# Tuning an antibody Fv against a rhodanese domain

The starting design was an antibody Fv of 226 residues, split between a heavy and a light variable domain. Its target was a rhodanese domain-containing protein from Odontellaceae, possibly just one domain of the full protein, and modelling could not settle how the Fv sat on it. Every structure and binding effect described here, however believable, is a prediction rather than a measurement.

Target sequence: MDLSSKEEVRKAASDPRVVFIDVRSHEEVSLKSLKRPYIHAPCVVTECNRLEEEGEKLVPEKDVPIVLFCRSGRRASKAKEVLQGMGYTNIFNAGGITDLDHLFED

Starting design: VH: QVQLQESGPGLVEPSGTLSLTCAVSGGSFDDDYTWTWVRQTPGTGLEWIGEIDDFEITNYNPSLKSRVTISVDKSKNQFSLKLSSVIAADTAAYYCARFDEARFIIIYWGQGTLVTVSS VL: DIQMTQSPSSLSASVGDRVSITCRASQNVKNVLNWYQQKPGKAPKLLINAASRLQSGVPSRVSGSGSGTDFTLTISSLQSEDFATYYCQQGGNPPRTFGQGTKVEIK

Backbone model:
């Protein structure tokens, strides 16, 4: 699992071009979602179909900061791998949505 | 195909410790799942006992929390339940299960094992 | 903790009957509500997740509805294999509590 440091995520999240991507299931998002704008692109640990099929439409710029999150960071790690393979260069794994919420409260 | 199988003593003395092991095949503890114990009596139906994730973080039913320990042995692909200071009300069928944290469901259960607390 | 209350505790029905089982949550669980079927000597079998999503291999006569705090499992034309005990469960928040069960018996 490839987690970014809290400082890396904080710096990325402060960039006005930041893109947050929630890779959790529809059920998880229905219970709790990020209170900032985000893209919902569900992954499982083995595949991220929406990112593979629509990633360039969803995030046209390859160098914008992308902050990925899920429940623990495992699905976000897979998503990072997929996006790196598509040429994205500025990707951060924030781990879980709870960890990310705490960054915004501080 | 994930398969789960409970093992352990079927009879425990009052005030003793109930100890069960669940062997997991066809899956691993590195997935985004939690590993769960559920028990059942004719009088109380299904009761969620607790769970452990692959970071070894646990959640326990508050009614049992002071007496429950769930642990994992990743090298053996097993997880376990210990319930201390048992009483007659702890007599139940005990199931291990895999909980899908992304869908909030259980598909894979063990066969269940009856544990009797003898008075 | 979120308490799950099923009604009725038991019912008697004949093959071909329409039966409904209700489940009430003490707090809003959105749509994160499961239904399980259990036959004697067997582990529970998931029928429905997300209040209404039918699991693969479950016959279409079984359906689920509701959201928030009130949920219903319906079997539109009861068959012999449907005589079992049914449990609802809120799966979203630990402790992931079950209803007390509803036994569906042959009349």
């Amino acid at each position: 699992m490839d987690l970014s440091s809290k400082e890396e995520v904080r710096k990325a999240a402060s960039d006005p071009r930041v893109v947050f991507i929630d890779v959790r299931s529809h059920e998880e998002v229905s219970l709790k979602s990020l209170k900032r704008p985000y893209i919902h692109a569900p992954c499982v640990v083995t595949e991220c179909n929406r990112l593979e099929e629509e990633g360039e439409k969803l995030v046209p710029e390859k160098d914008v900061p992308i902050v990925l999150f899920c429940r623990s960071g495992r699905r976000a790690s897979k998503a990072k791998e997929v996006l790196q393979g598509m040429g994205y260069t500025n990707i951060f794994n924030a781990g879980g949505i709870t960890d990310l919420d705490h960054l915004f409260e501080d | 195909q994930v398969q789960l199988q409970e093992s352990g003593p079927g009879l425990v003395e009052p005030s003793g410790t109930l100890s069960l092991t669940c062997a997991v095949s066809g899956g691993s503890f590195d997935d985004d799942y939690t590993w769960t114990w559920v028990r059942q009596t004719p009088g109380t139906g299904l009761e969620w006992i607790g769970e452990i994730d692959d970071f070894e973080i646990t959640n326990y039913n508050p009614s049992l929390k002071s007496r429950v320990t769930i642990s994992v042995d990743k090298s053996k692909n097993q997880f376990s339940l210990k319930l201390s200071s048992v009483i007659a009300a702890d007599t139940a069928a005990y199931y291990c299960a895999r909980f899908d944290e992304a869908r909030f469901i259980i598909i894979y259960w063990g066969q269940g094992t009856l544990v009797t607390v003898s008075s | 903790d979120i308490q799950m209350t099923q009604s009725p505790s038991s019912l008697s029905a004949s093959v071909g009957d329409r039966v409904s089982i209700t489940c009430r949550a003490s707090q809003n669980v959105k749509n994160v509500l499961n239904w399980y079927q259990q036959k004697p000597g067997k582990a529970p079998k998931l029928l429905i997740n997300a209040a209404s999503r039918l699991q693969s291999g479950v016959p279409s006569r079984v359906s689920g509805s509701g959201s928030g705090t009130d949920f219903t499992l319906t079997i539109s034309s009861l068959q012999s294999e449907d005589f079992a005990t049914y449990y609802c469960q809120q799966g979203g928040n630990p402790p992931r509590t079950f209803g007390q069960g509803t036994k569906v018996e042959i009349k």

Residues are numbered sequentially along each chain, not by an antibody scheme. At each step, a script made substitutions in the running best, and the variant was compared with it.

## Step 1: heavy D31G

Heavy D31G, in CDR-H1, was predicted to strengthen binding. The Fv now took a defined pose, with heavy G31 just brushing target R71 and R74. Losing an acid beside two arginines might seem costly, but glycine allows backbone shapes that other residues resist, and this may have helped the loop settle. The variant became the running best.

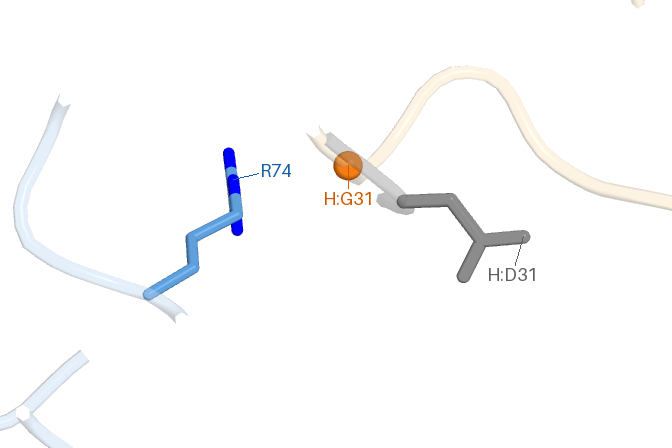
Heavy D31G beside target R74, with the old side chain in gray, the new one in orange and the target's residues in blue. These views use one predicted model apiece and draw its polar contacts as dashes; the text goes by what most predictions agree on, which may be fewer bonds.

## Step 2: heavy N59Y, light R53K

With heavy N59Y and light R53K, computed binding went down sharply. The Fv no longer held a reliable pose. Light R53, in CDR-L2, had formed a salt bridge with target E27, while heavy N59, in CDR-H2, had made no lasting contact. Lysine keeps the positive charge and tyrosine adds considerable bulk, but neither could be blamed individually. Both were dropped.

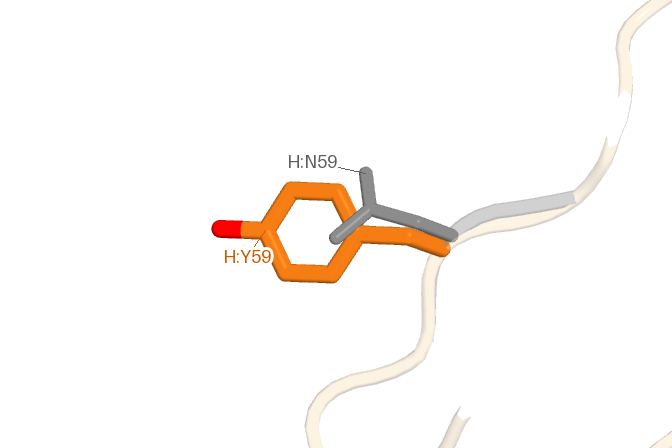
Heavy N59Y, laid onto the earlier design's pose, with no target residue near enough to draw.

## Step 3: heavy F99L

Heavy F99L left computed binding about where it was. Although the position lies in CDR-H3, neither phenylalanine nor leucine engaged the target consistently. A smaller hydrophobic side chain apparently served just as well, and the running best kept F99.

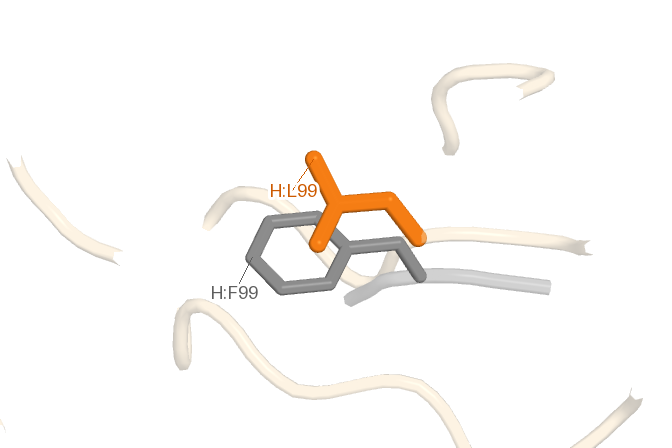
Heavy F99L, with no target residue close enough to show.

## Step 4: heavy D53N/E101M

Heavy D53N/E101M was predicted to weaken binding greatly. Heavy E101, in CDR-H3, had packed against target R71 and formed a salt bridge with it, while heavy D53, in CDR-H2, had grazed the same arginine. With both acids neutralized, the pose became uncertain. Less negative charge facing this basic patch was a plausible cause, though one loss may have mattered much more than the other. The pair was discarded.

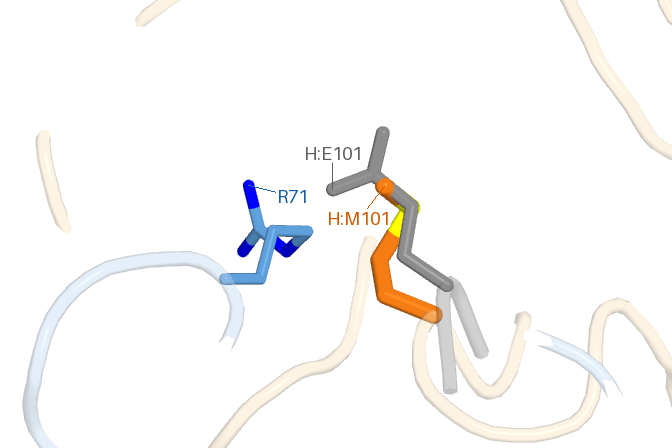
Heavy E101M near target R71.

## Step 5: heavy A102P, light N93Y

Computed binding went up with heavy A102P and light N93Y. In CDR-H3, proline preserved the backbone hydrogen bond that alanine had made to target S25 and added packing against target R75. In CDR-L3, tyrosine reached target L31, where asparagine had made no regular contact, and an aromatic ring suits such an exposed leucine. Light V32 also began packing against target E27. Either substitution could have driven the gain, and both were carried forward.

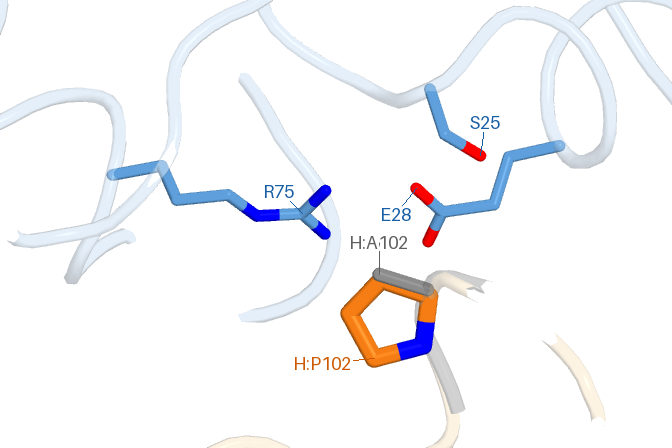
Heavy A102P with target S25, E28 and R75.

## Step 6: light A51G

Light A51G made no appreciable difference to predicted binding. This CDR-L2 position had no persistent contact with the target either way, so removing its methyl group took nothing obvious from the interface. Alanine stayed.

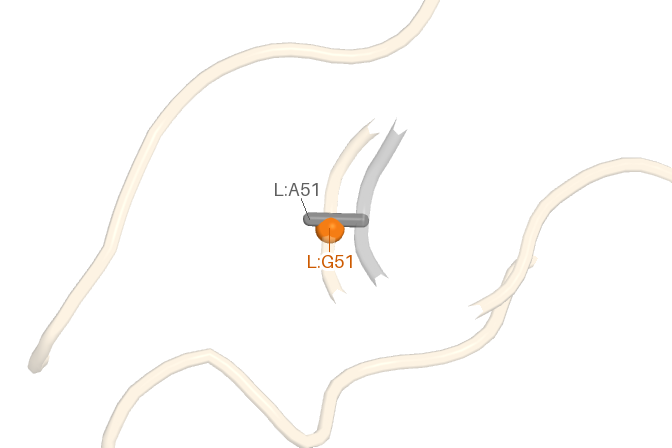
Light A51G, with no target residue within drawing range.

## Step 7: heavy D32E/P102A

Heavy D32E/P102A sent computed binding down steeply. In CDR-H1, heavy D32 had hydrogen-bonded to target S72 and formed salt bridges with target R74 and R75. Glutamate kept the S72 and R75 interactions but merely packed against R74. Heavy A102 held its backbone bond while giving up proline's packing on target R75, and heavy D53 lost a salt bridge it had by then formed with target R71.

Glutamate's extra methylene may have misplaced the charge in a closely fitted site, although it was not tested alone. The running best was unchanged.

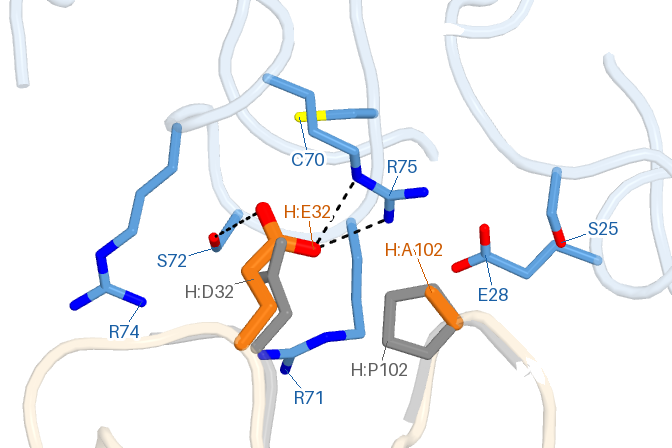
Heavy D32E/P102A among target S25, R71, S72, R74 and R75.

## Step 8: heavy F55G, light V29N

The combination of heavy F55G and light V29N was predicted to weaken binding severely. Glycine removed the CDR-H2 ring that had rested on target S72, and the salt bridge from heavy D53 to target R71 disappeared. Light position 29, in CDR-L1, only skimmed target L31 with either residue.

The damage may have come through loop shape: glycine can loosen a loop, and light position 29 commonly anchors CDR-L1 with an inward-facing hydrophobic side chain, a role asparagine fills poorly. Neither substitution was kept.

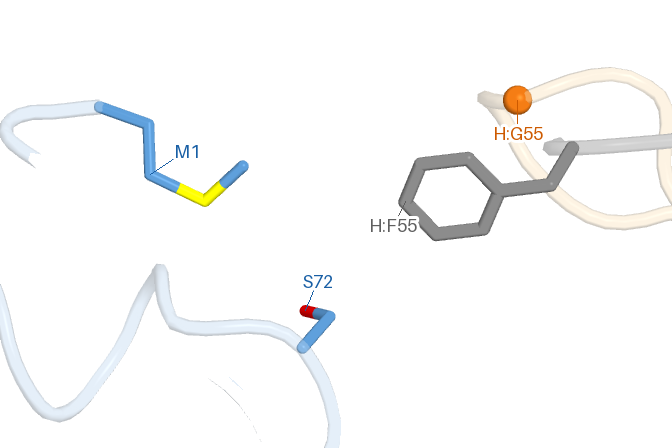
Heavy F55G with target M1 and S72.

## Step 9: heavy G31D/P102A

Under heavy G31D/P102A, computed binding went down a long way. In the running best, heavy G31 made a backbone hydrogen bond to target R74, whereas aspartate barely reached that residue. Heavy A102 again lacked the packing on target R75, and light V32 lost its hold on target E27. Alongside step 1, this suggested that backbone fit at heavy position 31 mattered more than an extra negative charge. Both reversions were rejected.

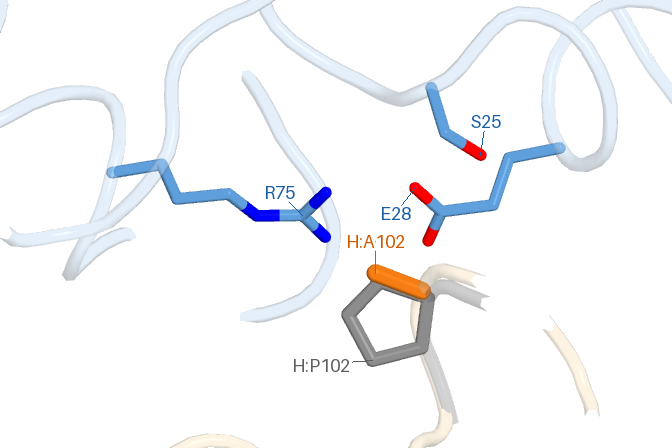
Heavy P102A beside target S25, E28 and R75.

## Step 10: heavy I57R, light N31I

Heavy I57R with light N31I was predicted to strengthen binding. In CDR-L1, asparagine had only brushed target E27 and S30, but isoleucine packed against both. Even polar residues on a helix offer carbon surface for a hydrophobic side chain to cover.

The CDR-H2 change looked less helpful. Heavy I57 had stayed clear of the target, while arginine put a positive charge near target R71, and the heavy D53 salt bridge to R71 was lost. The light-chain packing was the likelier explanation, though it was not isolated. Both substitutions entered the running best.

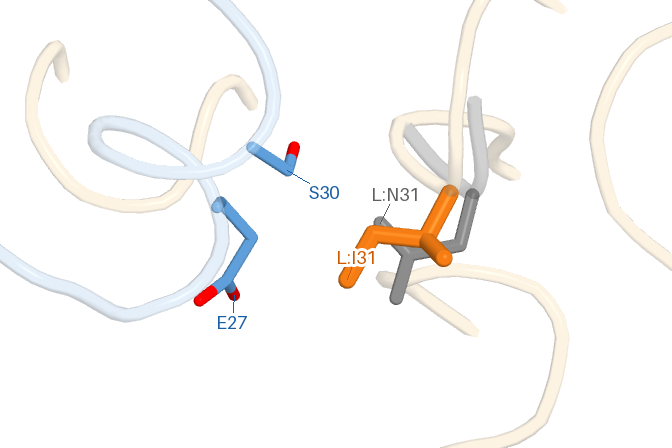
Light N31I against target E27 and S30.

## Step 11: heavy D30E/P102A

Predicted binding held roughly level with heavy D30E/P102A. Neither acid at heavy position 30, in CDR-H1, made steady contact. Heavy A102 retained the backbone bond to target S25 and shed the packing on target R75, while heavy D32 gained packing on target R71 and light I31 on target H26.

Proline thus seemed dispensable, which pointed toward heavy D32E and G31D as the main problems in steps 7 and 9. The variant was not adopted.

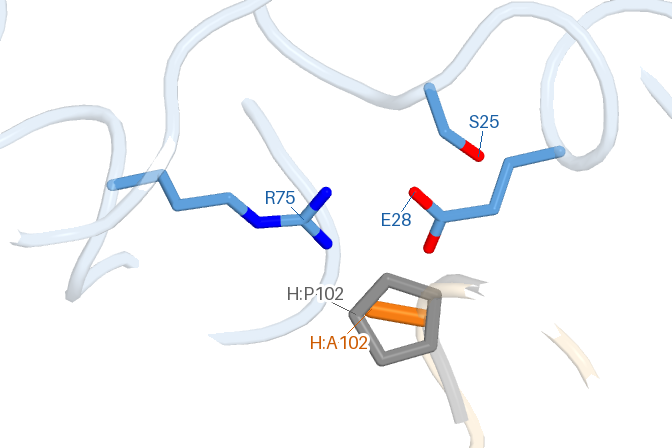
Heavy P102A near target S25, E28 and R75.

## Step 12: heavy E101L, light V29I

Heavy E101L and light V29I together produced no clear change in computed binding. Heavy L101 still packed against target R71 but could not form glutamate's salt bridge, suggesting that contact with the arginine mattered more here than charge. Light I29 grazed target L31 just as valine had, and preserved the position's hydrophobic character. The running best stood.

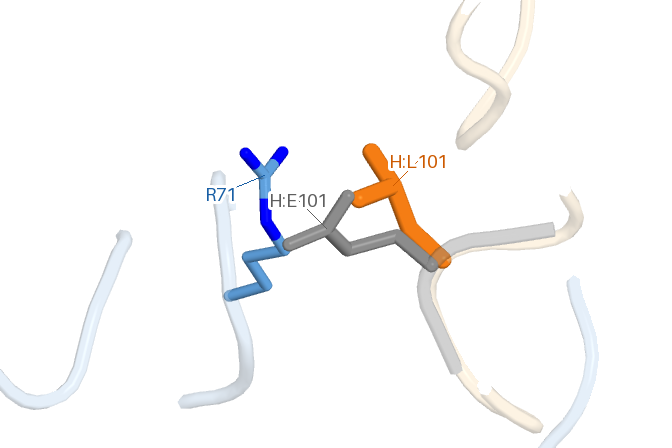
Heavy E101L alongside target R71.

## Step 13: heavy D54H/R103F

After heavy D54H/R103F, computed binding was about the same. In CDR-H2, histidine gave up aspartate's salt bridge to target R74, and heavy D32 lost its bridges to target R74 and R75. In CDR-H3, phenylalanine packed on target S25, replacing arginine's faint contact with target E27. Heavy R57 also no longer sat close to target R71. New packing and reduced repulsion may have offset the missing salt bridges. Neither substitution was retained.

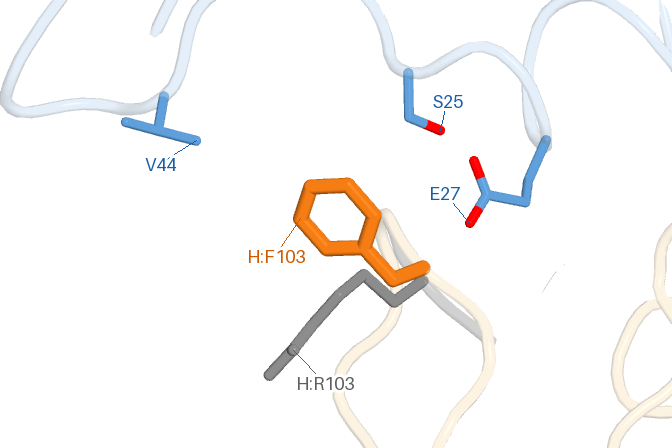
Heavy R103F with target S25, E27 and V44.

## Step 14: heavy D30E/F55Q/P102A, light R53K

Heavy D30E/F55Q/P102A plus light R53K made computed binding go up. Light K53 formed a salt bridge with target E27, which arginine by this stage had hardly touched. Heavy Q55 lost phenylalanine's slight contact with target R74, and heavy D54 lost its bridge to that arginine. Heavy E30 stayed off the interface, and heavy A102 kept the bond to target S25 without packing on R75.

Since heavy D30E/P102A had been neutral, the gain probably involved light K53, heavy Q55 or both. Their acceptance also showed that heavy position 55 did not need a ring, and cast more suspicion on heavy N59Y in step 2. All four were carried forward.

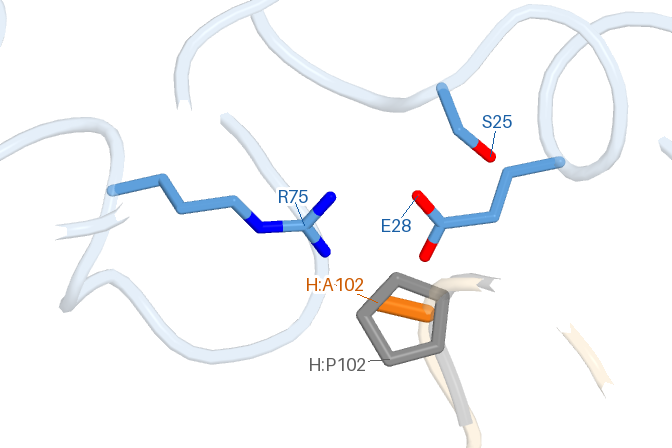
Heavy P102A and the nearby target residues S25, E28 and R75.

## Step 15: heavy T34S, light Q55R

Heavy T34S and light Q55R were jointly predicted to strengthen binding. Neither position, in CDR-H1 and CDR-L2 respectively, held onto the target before or after. Elsewhere, heavy D54 regained its salt bridge with target R74, while heavy E101 lost its own with target R71. That trade did not readily explain the gain, which may have been indirect. This variant became the running best.

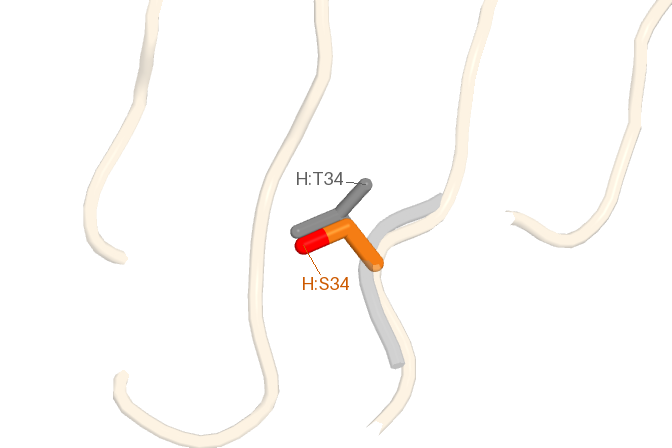
Heavy T34S, with no target residue near enough to appear.

## Step 16: heavy D53N, light G92R

Computed binding went down heavily with heavy D53N and light G92R. Both positions lost slight contacts, heavy 53 with target R71 and light 92, in CDR-L3, with target L31. Heavy D32 lost its hydrogen bond to target S72 and its salt bridge to target R74, and light K30 stopped packing on target S30.

There were gains too: heavy G31 bonded to target R74 through its backbone, heavy E101 bridged to target R71, and heavy R103 packed on target E27. Evidently these did not compensate. Heavy D53N had also featured in the drop at step 4, so the aspartate may help organize this region, but a bulky arginine replacing glycine could equally have shifted the fit. Both were set aside.

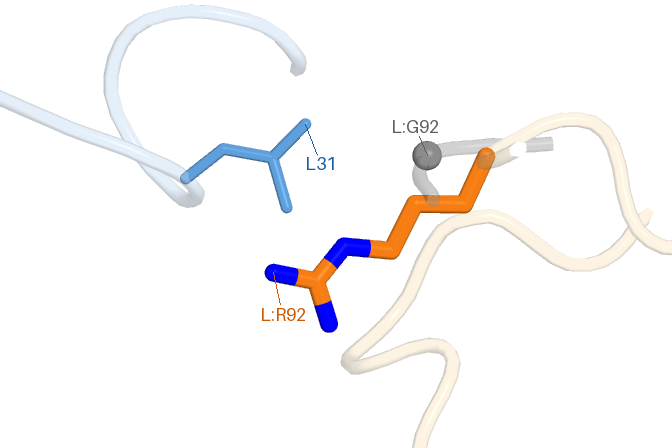
Light G92R near target L31.

## The final design

The overall best came from step 15, with a confidently modelled interface and far stronger predicted binding than the start. It carried heavy D30E/D31G/T34S/F55Q/I57R and light N31I/R53K/Q55R/N93Y, with heavy position 102 back at alanine.

Final design: VH: QVQLQESGPGLVEPSGTLSLTCAVSGGSFEGDYSWTWVRQTPGTGLEWIGEIDDQERTNYNPSLKSRVTISVDKSKNQFSLKLSSVIAADTAAYYCARFDEARFIIIYWGQGTLVTVSS VL: DIQMTQSPSSLSASVGDRVSITCRASQNVKIVLNWYQQKPGKAPKLLINAASKLRSGVPSRVSGSGSGTDFTLTISSLQSEDFATYYCQQGGYPPRTFGQGTKVEIK

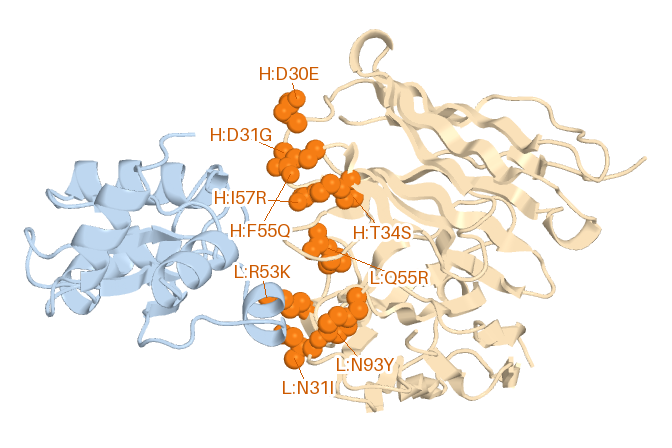
The whole final complex, with the target in pale blue, the binder in pale orange and side chains that differ from the start as orange spheres.

## What this target wants

The predictions favored a binder that served two neighboring surfaces. At the basic patch, they favored a short acid at heavy D32, which bridged target R71 and R74 and hydrogen-bonded to target S72, with glycine just before it. Heavy D54 added a bridge to target R74, and heavy position 101 packed on target R71 as either glutamate or leucine. Heavy R57 remained near a like charge, with no evidence that it helped.

On the target helix bearing E27, E28, S30 and L31, they favored hydrophobic cover edged with polar partners. Heavy F104 and light K30, I31, V32, A50 and Y93 supplied the packing. Target E27 received salt bridges from heavy R103 and light K53 and a hydrogen bond from light framework residue N49. Heavy position 102 bonded to target S25 through its backbone, as alanine or proline.

The predictions argued most directly against aspartate at heavy position 31, and less directly against lengthening heavy D32 or neutralizing heavy D53. Heavy F55G and N59Y and light V29N and G92R also deserve caution, though each was tried only alongside another substitution. Overall, the models favored close packing and well-placed charges over simply adding acids opposite the target's arginines.